Scientist: The target is a Ralstonia transmembrane lipoprotein, possibly just one domain: MTLRMTASLLGGALWLAGCAQPYVEPPAGARTVPVEFIRPASGAAAALLVFDDARTCTGQRVAIATNQPARSVRVLTDVPTTMAVNFVRPAGNLTYFCSVAVSFVPLTGHRYQLRSTYSESERGCRAALIESSNGLSWRPVAARYRQWATQSACQPLTDADIAHMRDRTRSEDGSTTLSDLKDLLLPQ

The starting minibinder is: MTSQEFLQKVEVELKGEDLSKIDSPEEFEKLADKLFKKFDIENVGDPDNRANIKLFIQMLIELLKKR

In silico complex, binder last:
Amino acid sequence: MTLRMTASLLGGALWLAGCAQPYVEPPAGARTVPVEFIRPASGAAAALLVFDDARTCTGQRVAIATNQPARSVRVLTDVPTTMAVNFVRPAGNLTYFCSVAVSFVPLTGHRYQLRSTYSESERGCRAALIESSNGLSWRPVAARYRQWATQSACQPLTDADIAHMRDRTRSEDGSTTLSDLKDLLLPQ
Amino acid sequence: MTSQEFLQKVEVELKGEDLSKIDSPEEFEKLADKLFKKFDIENVGDPDNRANIKLFIQMLIELLKKR
């Protein structure tokens, strides 16, 4: 008499354990900030990942699975943090897959939104991480974006990458301009 | 081959499978190992990249069950 229980209970934990362990948010006493995951407006399926080791993109954890509702995910402040969005996008008789990672140093007193999209014309995905201290004005985060190559892991962050991520005087994420991410930064 | 090309070949293979049988991590792992061997993608040597590709396969299965 465990048919539904087997699928549901094991599905919850095993659903994620089939590929990766679930992301466990830091303990209640830790200093954390929220990252709101904004699902794409189109019919792409997307999952949100957080990595145990932000530098090397290792220790992949699933924070929000494909079928779970969007929510905020809490991350530690003041340490390099890497998140990724995996996309599965059906388009006609083909299905496209893409992963984009974003790395940043979360700041106490801030909140974040992670937006992403898949472009069929570019056959790639893009992400934009924005921050706010008051929930009213938003700006891009000094971040490092990595779109994974088809047969390799993401390249490890260098000390220069981390210095960039900590540098609050720079406007930009280096490899992507705000105009390239305009549709990701506007509410849909 | 690229991960995109591999996953497209996996999609073709999965359309011929009874996906209702994939209802546990053990069945999923057996399917994933079979797919990696069938398409000779042994040189995905990084365990974390392999885990990410498996997550894509799982996401694809979810989509195909929904159609």

Where does it sit?

Colleague: Mostly across the target's strands, with binder helix 3 covering target N86, V88 and F97, and helix 1 running beside target T95. All structures here, like every gain or loss, are computed rather than measured.

Scientist: How should Q8->N, D48->Q and N49->I rank against the start?

Colleague: Above it in predicted binding, so all three carry forward. On helix 3, D48 rested against target T58, whereas the longer, neutral Q48 hydrogen-bonds to the backbone of target T56 and C154. I49 settles against target Q151 and S152, which N49 only grazed. In helix 1, N8 keeps the bond to target T95's backbone but loses target L94. The new loop contacts plausibly explain the gain.

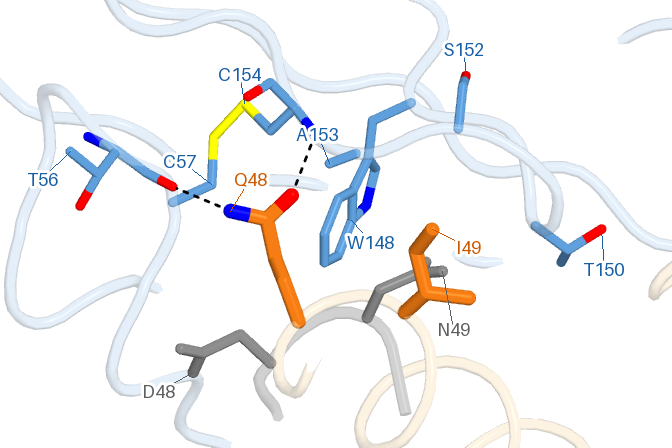
D48->Q and N49->I near target T56, S152 and C154, with old side chains gray, new ones orange and target residues blue. The close-ups each come from a single predicted structure, whose polar contacts are dashed; some don't hold up in repeat predictions, and the text doesn't count them.

Scientist: Are S3->K, E42->K and L55->N likely to strengthen binding?

Colleague: No, predicted binding falls sharply, with no reliable pose. Binder S3 hydrogen-bonded to target T150's backbone, L55 lay against target L49, and loop residue E42 had no stable partner. This step can't separate their effects.

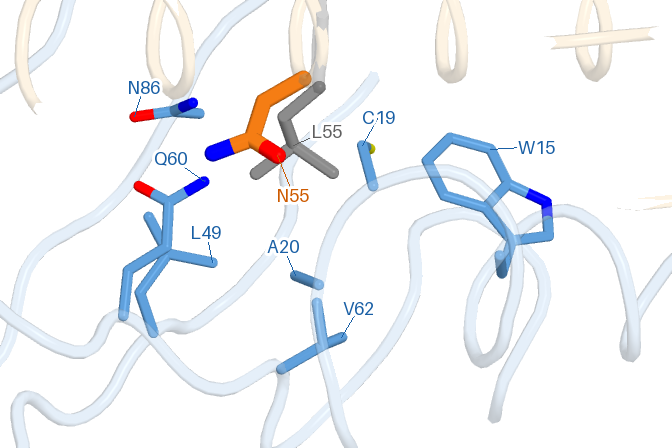
L55->N overlaid on the earlier pose, near target L49, V62 and N86.

Scientist: Can I order Q48->W, N52->E and L63->M without losing binding?

Colleague: No, expect a large drop, and the placement is uncertain. On helix 3, Q48 bonded to target loop backbone, N52 bonded to target N86 and S99, and L63 touched target A45 and V88. Added bulk and charge may disrupt those hydrogen bonds.

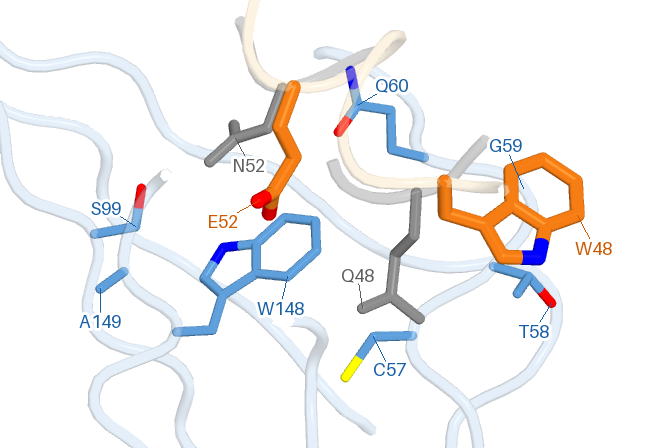
N52->E and Q48->W overlaid on the earlier pose, near target T58, S99 and W148.

Scientist: Which binds more tightly, the best design so far or a variant with S3->K, P25->Q and L55->N?

Colleague: The best design so far, by a wide predicted margin. The variant has no dependable pose. P25, in helix 2, only brushed target A17 and G18. S3->K and L55->N now share two poor results, casting suspicion on one or both.

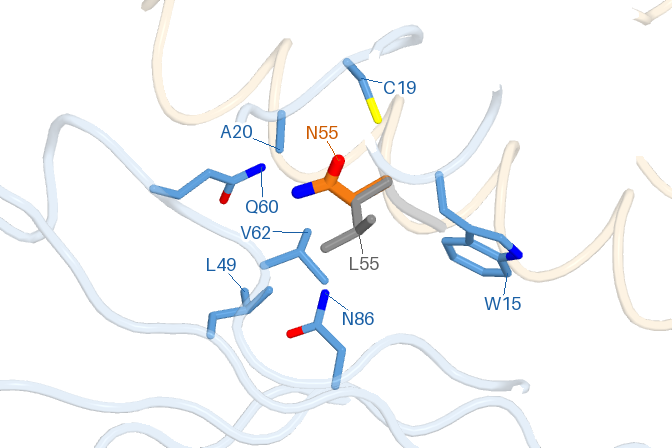
L55->N superimposed on the earlier pose, beside target L49, Q60 and N86.

Scientist: Where would Q48->D, I49->Q and E62->D rank?

Colleague: Below the best design so far in predicted binding. Binder D48 returns to target T58, giving up the bonds to target T56 and C154. Q49 only skims the loop I49 rested on, and position 62 loses its faint contact with target N67. This supports the value of the loop contacts without isolating any.

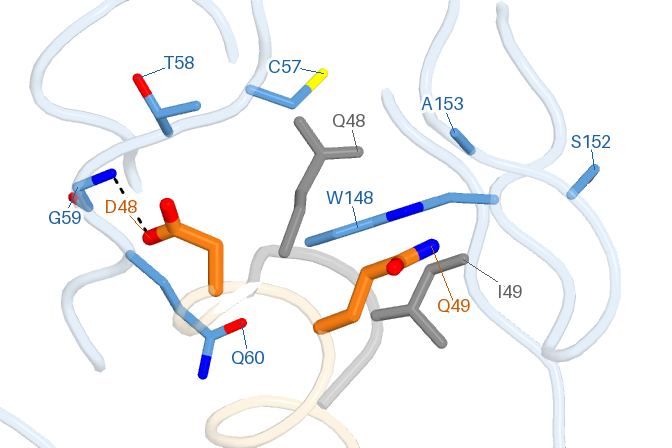
Q48->D and I49->Q near target T58, S152 and A153.

Scientist: Should L7->K, F56->N and R67->E strengthen binding?

Colleague: No, they're predicted to weaken it greatly. F56, on helix 3, spanned target N86, V88, F97, C98 and T150. N56 hydrogen-bonds to target N86 and T150 but leaves V88 and C98. Binder K7 keeps target F97 and adds T95 and Y96, while position 67 stays unengaged. The new polar contacts apparently can't replace the ring's coverage.

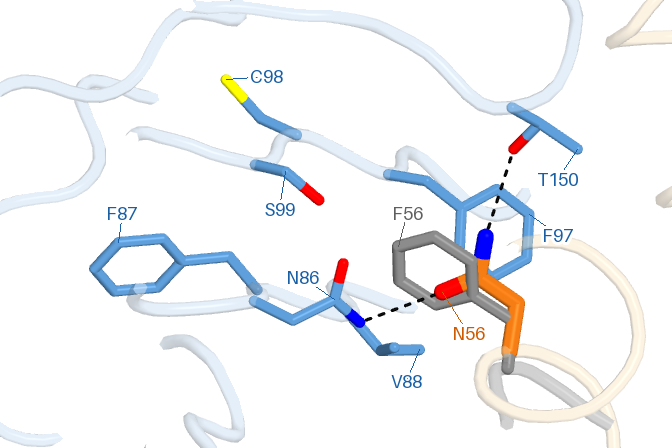
F56->N among target N86, V88, F97 and T150.

Scientist: Could I order P25->W, K54->I and M59->Y without risking binding?

Colleague: No, a steep loss is predicted, with no settled pose. On helix 3, M59 nestled among target A46, A47, N86 and V88, and K54 touched target C19. Rigid tyrosine may not fit where flexible methionine did, though tryptophan at binder position 25 could also interfere.

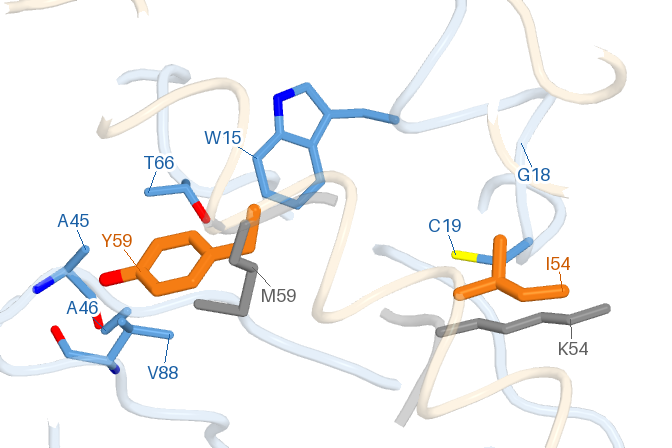
M59->Y and K54->I overlaid on the earlier pose, near target C19, A46 and V88.

Scientist: Compare I22->V, F28->M and F56->P with the best design so far: which binds more tightly?

Colleague: The best design so far is computed to be much tighter. The variant can't be placed reliably. Proline removes binder F56's ring and probably distorts helix 3. F28, in helix 2, lay against target G18 and C19, while loop residue I22 had no lasting contact.

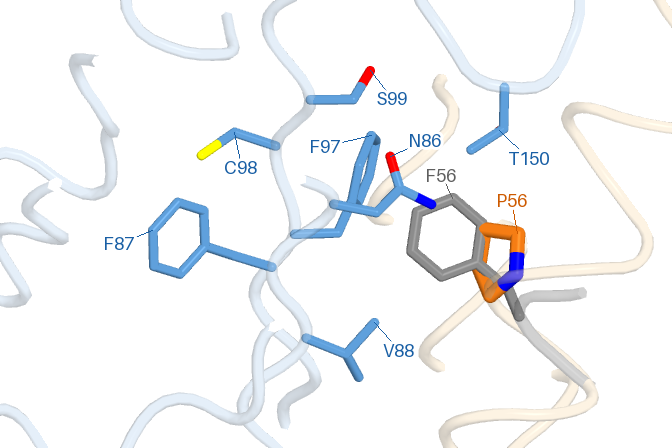
F56->P near target V88, F97 and C98.

Scientist: How should S24->T, L55->N and E62->D rank?

Colleague: Above the best design so far in predicted binding, and all three are kept. Binder N55 retains leucine's contact with target L49 and adds a hydrogen bond to target N86, so an amide seems to suit this partly polar spot. D62 rests against target N67, which E62 only grazed, and loop position 24 stays unengaged. That makes S3->K the likelier cause of the earlier losses involving L55->N.

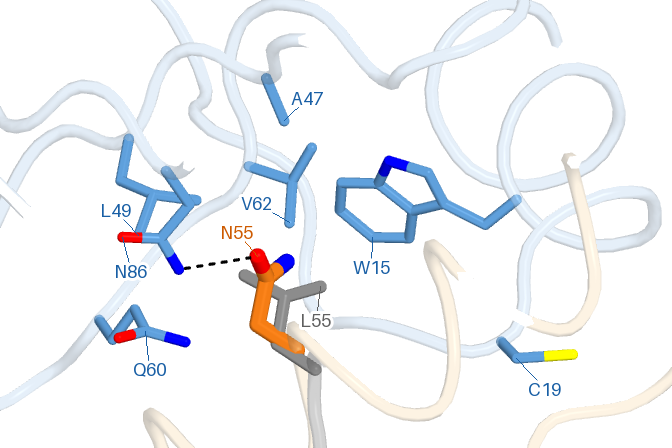
L55->N beside target L49 and N86.

Scientist: Are E11->H, Q58->R and L60->E likely to tighten binding?

Colleague: No, the prediction is far weaker, without a trustworthy pose. Binder E11 hydrogen-bonded to target T95, Q58 touched target C19, and L60 met target F97. A carboxylate beside that aromatic ring is one plausible problem.

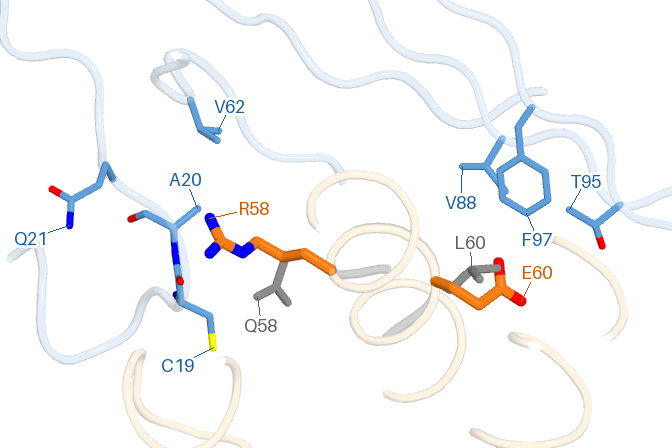
Q58->R and L60->E overlaid on the earlier pose, near target C19, V88 and F97.

Scientist: Can I order E11->K, I49->T and L60->F and keep binding?

Colleague: No, expect a large loss. Binder F60 loses leucine's contact with target F97 and only skims V88 and T95, perhaps because it's too bulky. K11 still bonds to target T95 and adds N93's backbone, while position 49 is marginal before and after. Binder Q48 also loses its bond to target C154.

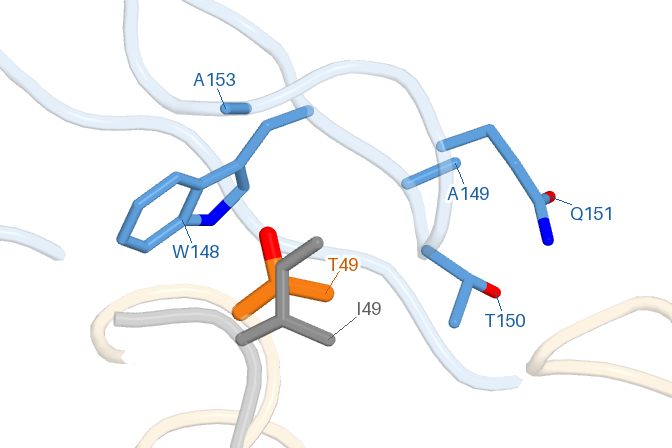
I49->T near target Q151 and A153.

Scientist: Which is tighter, the best design so far or one with L7->P, E42->M and D62->I?

Colleague: The former, by a large computed margin. The variant's pose is unresolved. Proline may break helix 1 where L7 met target F97, and isoleucine puts a nonpolar group beside target N67. Binder E42 hardly reached target Q151.

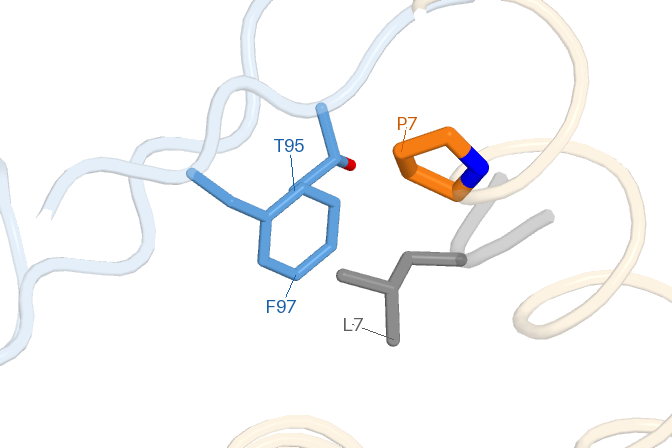
L7->P overlaid on the earlier pose, near target T95 and F97.

Scientist: Where do N8->V, P25->S and L60->I rank?

Colleague: Below the best design so far in modelled binding. Valine's side chain can't make binder N8's hydrogen bond to target T95's backbone, which may explain the decline. Binder I60 still meets target F97, and position 25 remains peripheral.

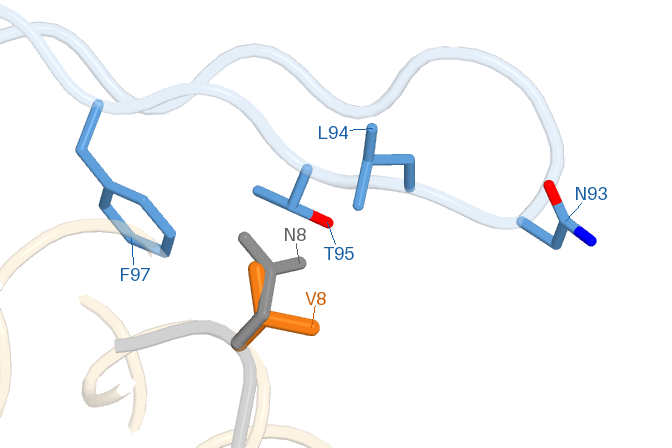
N8->V near target L94, T95 and F97.

Scientist: Would N52->H, F56->E and L60->A strengthen binding?

Colleague: No, predicted binding is much weaker, and no clear pose emerges. Binder F56 and L60 both covered target F97, and a charge and a methyl group probably substitute poorly. Histidine may also miss N52's bonds to target N86 and S99.

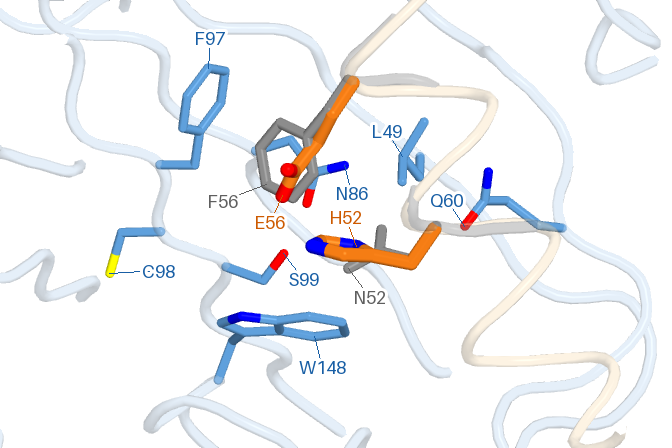
N52->H and F56->E overlaid on the earlier pose, near target N86, F97 and S99.

Scientist: Can I order Q48->E, F56->V and D62->A without worrying about binding?

Colleague: No, it's expected to fall heavily, with the placement uncertain. Glutamate lacks the hydrogen-bond donor binder Q48 offered the target backbone, and alanine may not reach target N67. Valine is nonpolar but probably too small to replace binder F56.

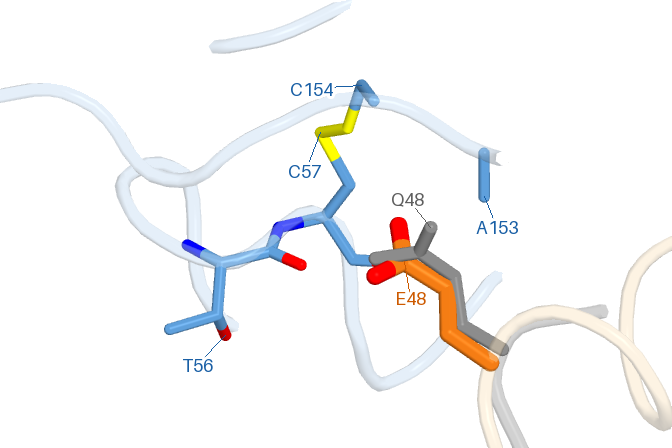
Q48->E overlaid on the earlier pose, near target T56, A153 and C154.

Scientist: Compare E42->A, N52->R and F56->A with the best design so far: which holds more tightly?

Colleague: The best design so far is predicted to be far stronger. The variant finds no convincing pose. Arginine may crowd binder N52's site beside target W148, while alanine strips away F56's ring. Binder E42 had little contact to lose.

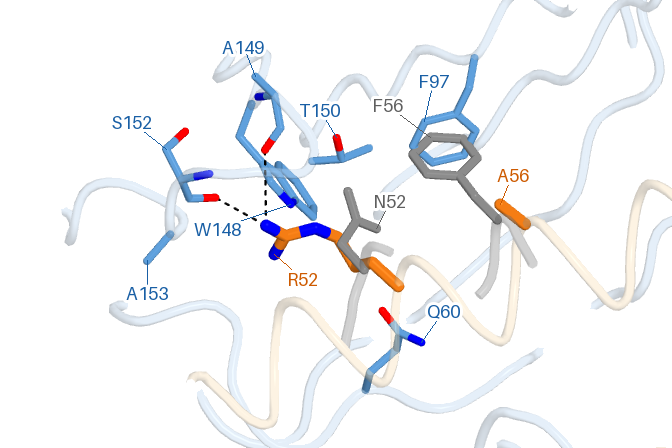
N52->R and F56->A near target F97, W148 and T150.

Scientist: Which design comes out best overall?

Colleague: The one carrying Q8->N, S24->T, D48->Q, N49->I, L55->N and E62->D. Its predicted binding is far better than the start's, and its modelled interface is confident. Its sequence is: MTSQEFLNKVEVELKGEDLSKIDTPEEFEKLADKLFKKFDIENVGDPQIRANIKNFIQMLIDLLKKR

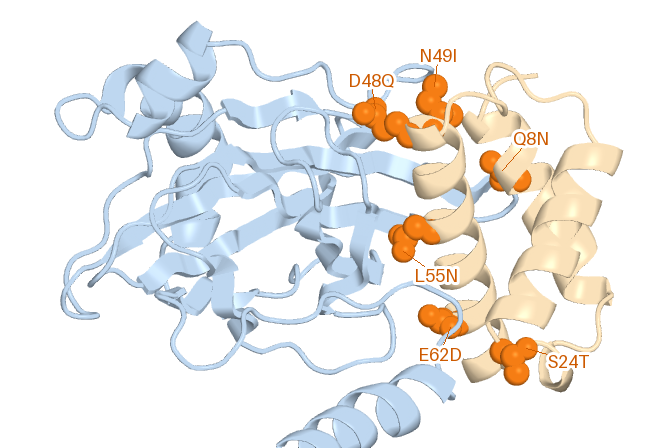
The final complex, with the target pale blue, the binder pale orange and side chains that differ from the start as orange spheres.

Scientist: What does this target want from a binder?

Colleague: The predictions favor a nonpolar center: an aromatic F56 over target V88 and F97, leucines at 7 and 60 against target F97, and M59 and L63 over the target's A45 to A47 stretch and V88.

Around it, they favor neutral amides. Binder N8 bonds to target T95's backbone, Q48 to the backbone of target T56 and C154, N52 to target N86 and S99, and N55 to target N86.

They argue against replacing binder F56, putting proline in the contacting helices, or adding charge at binder positions 3, 48, 52 and 60. Since every step combines changes, each single-position preference remains an inference.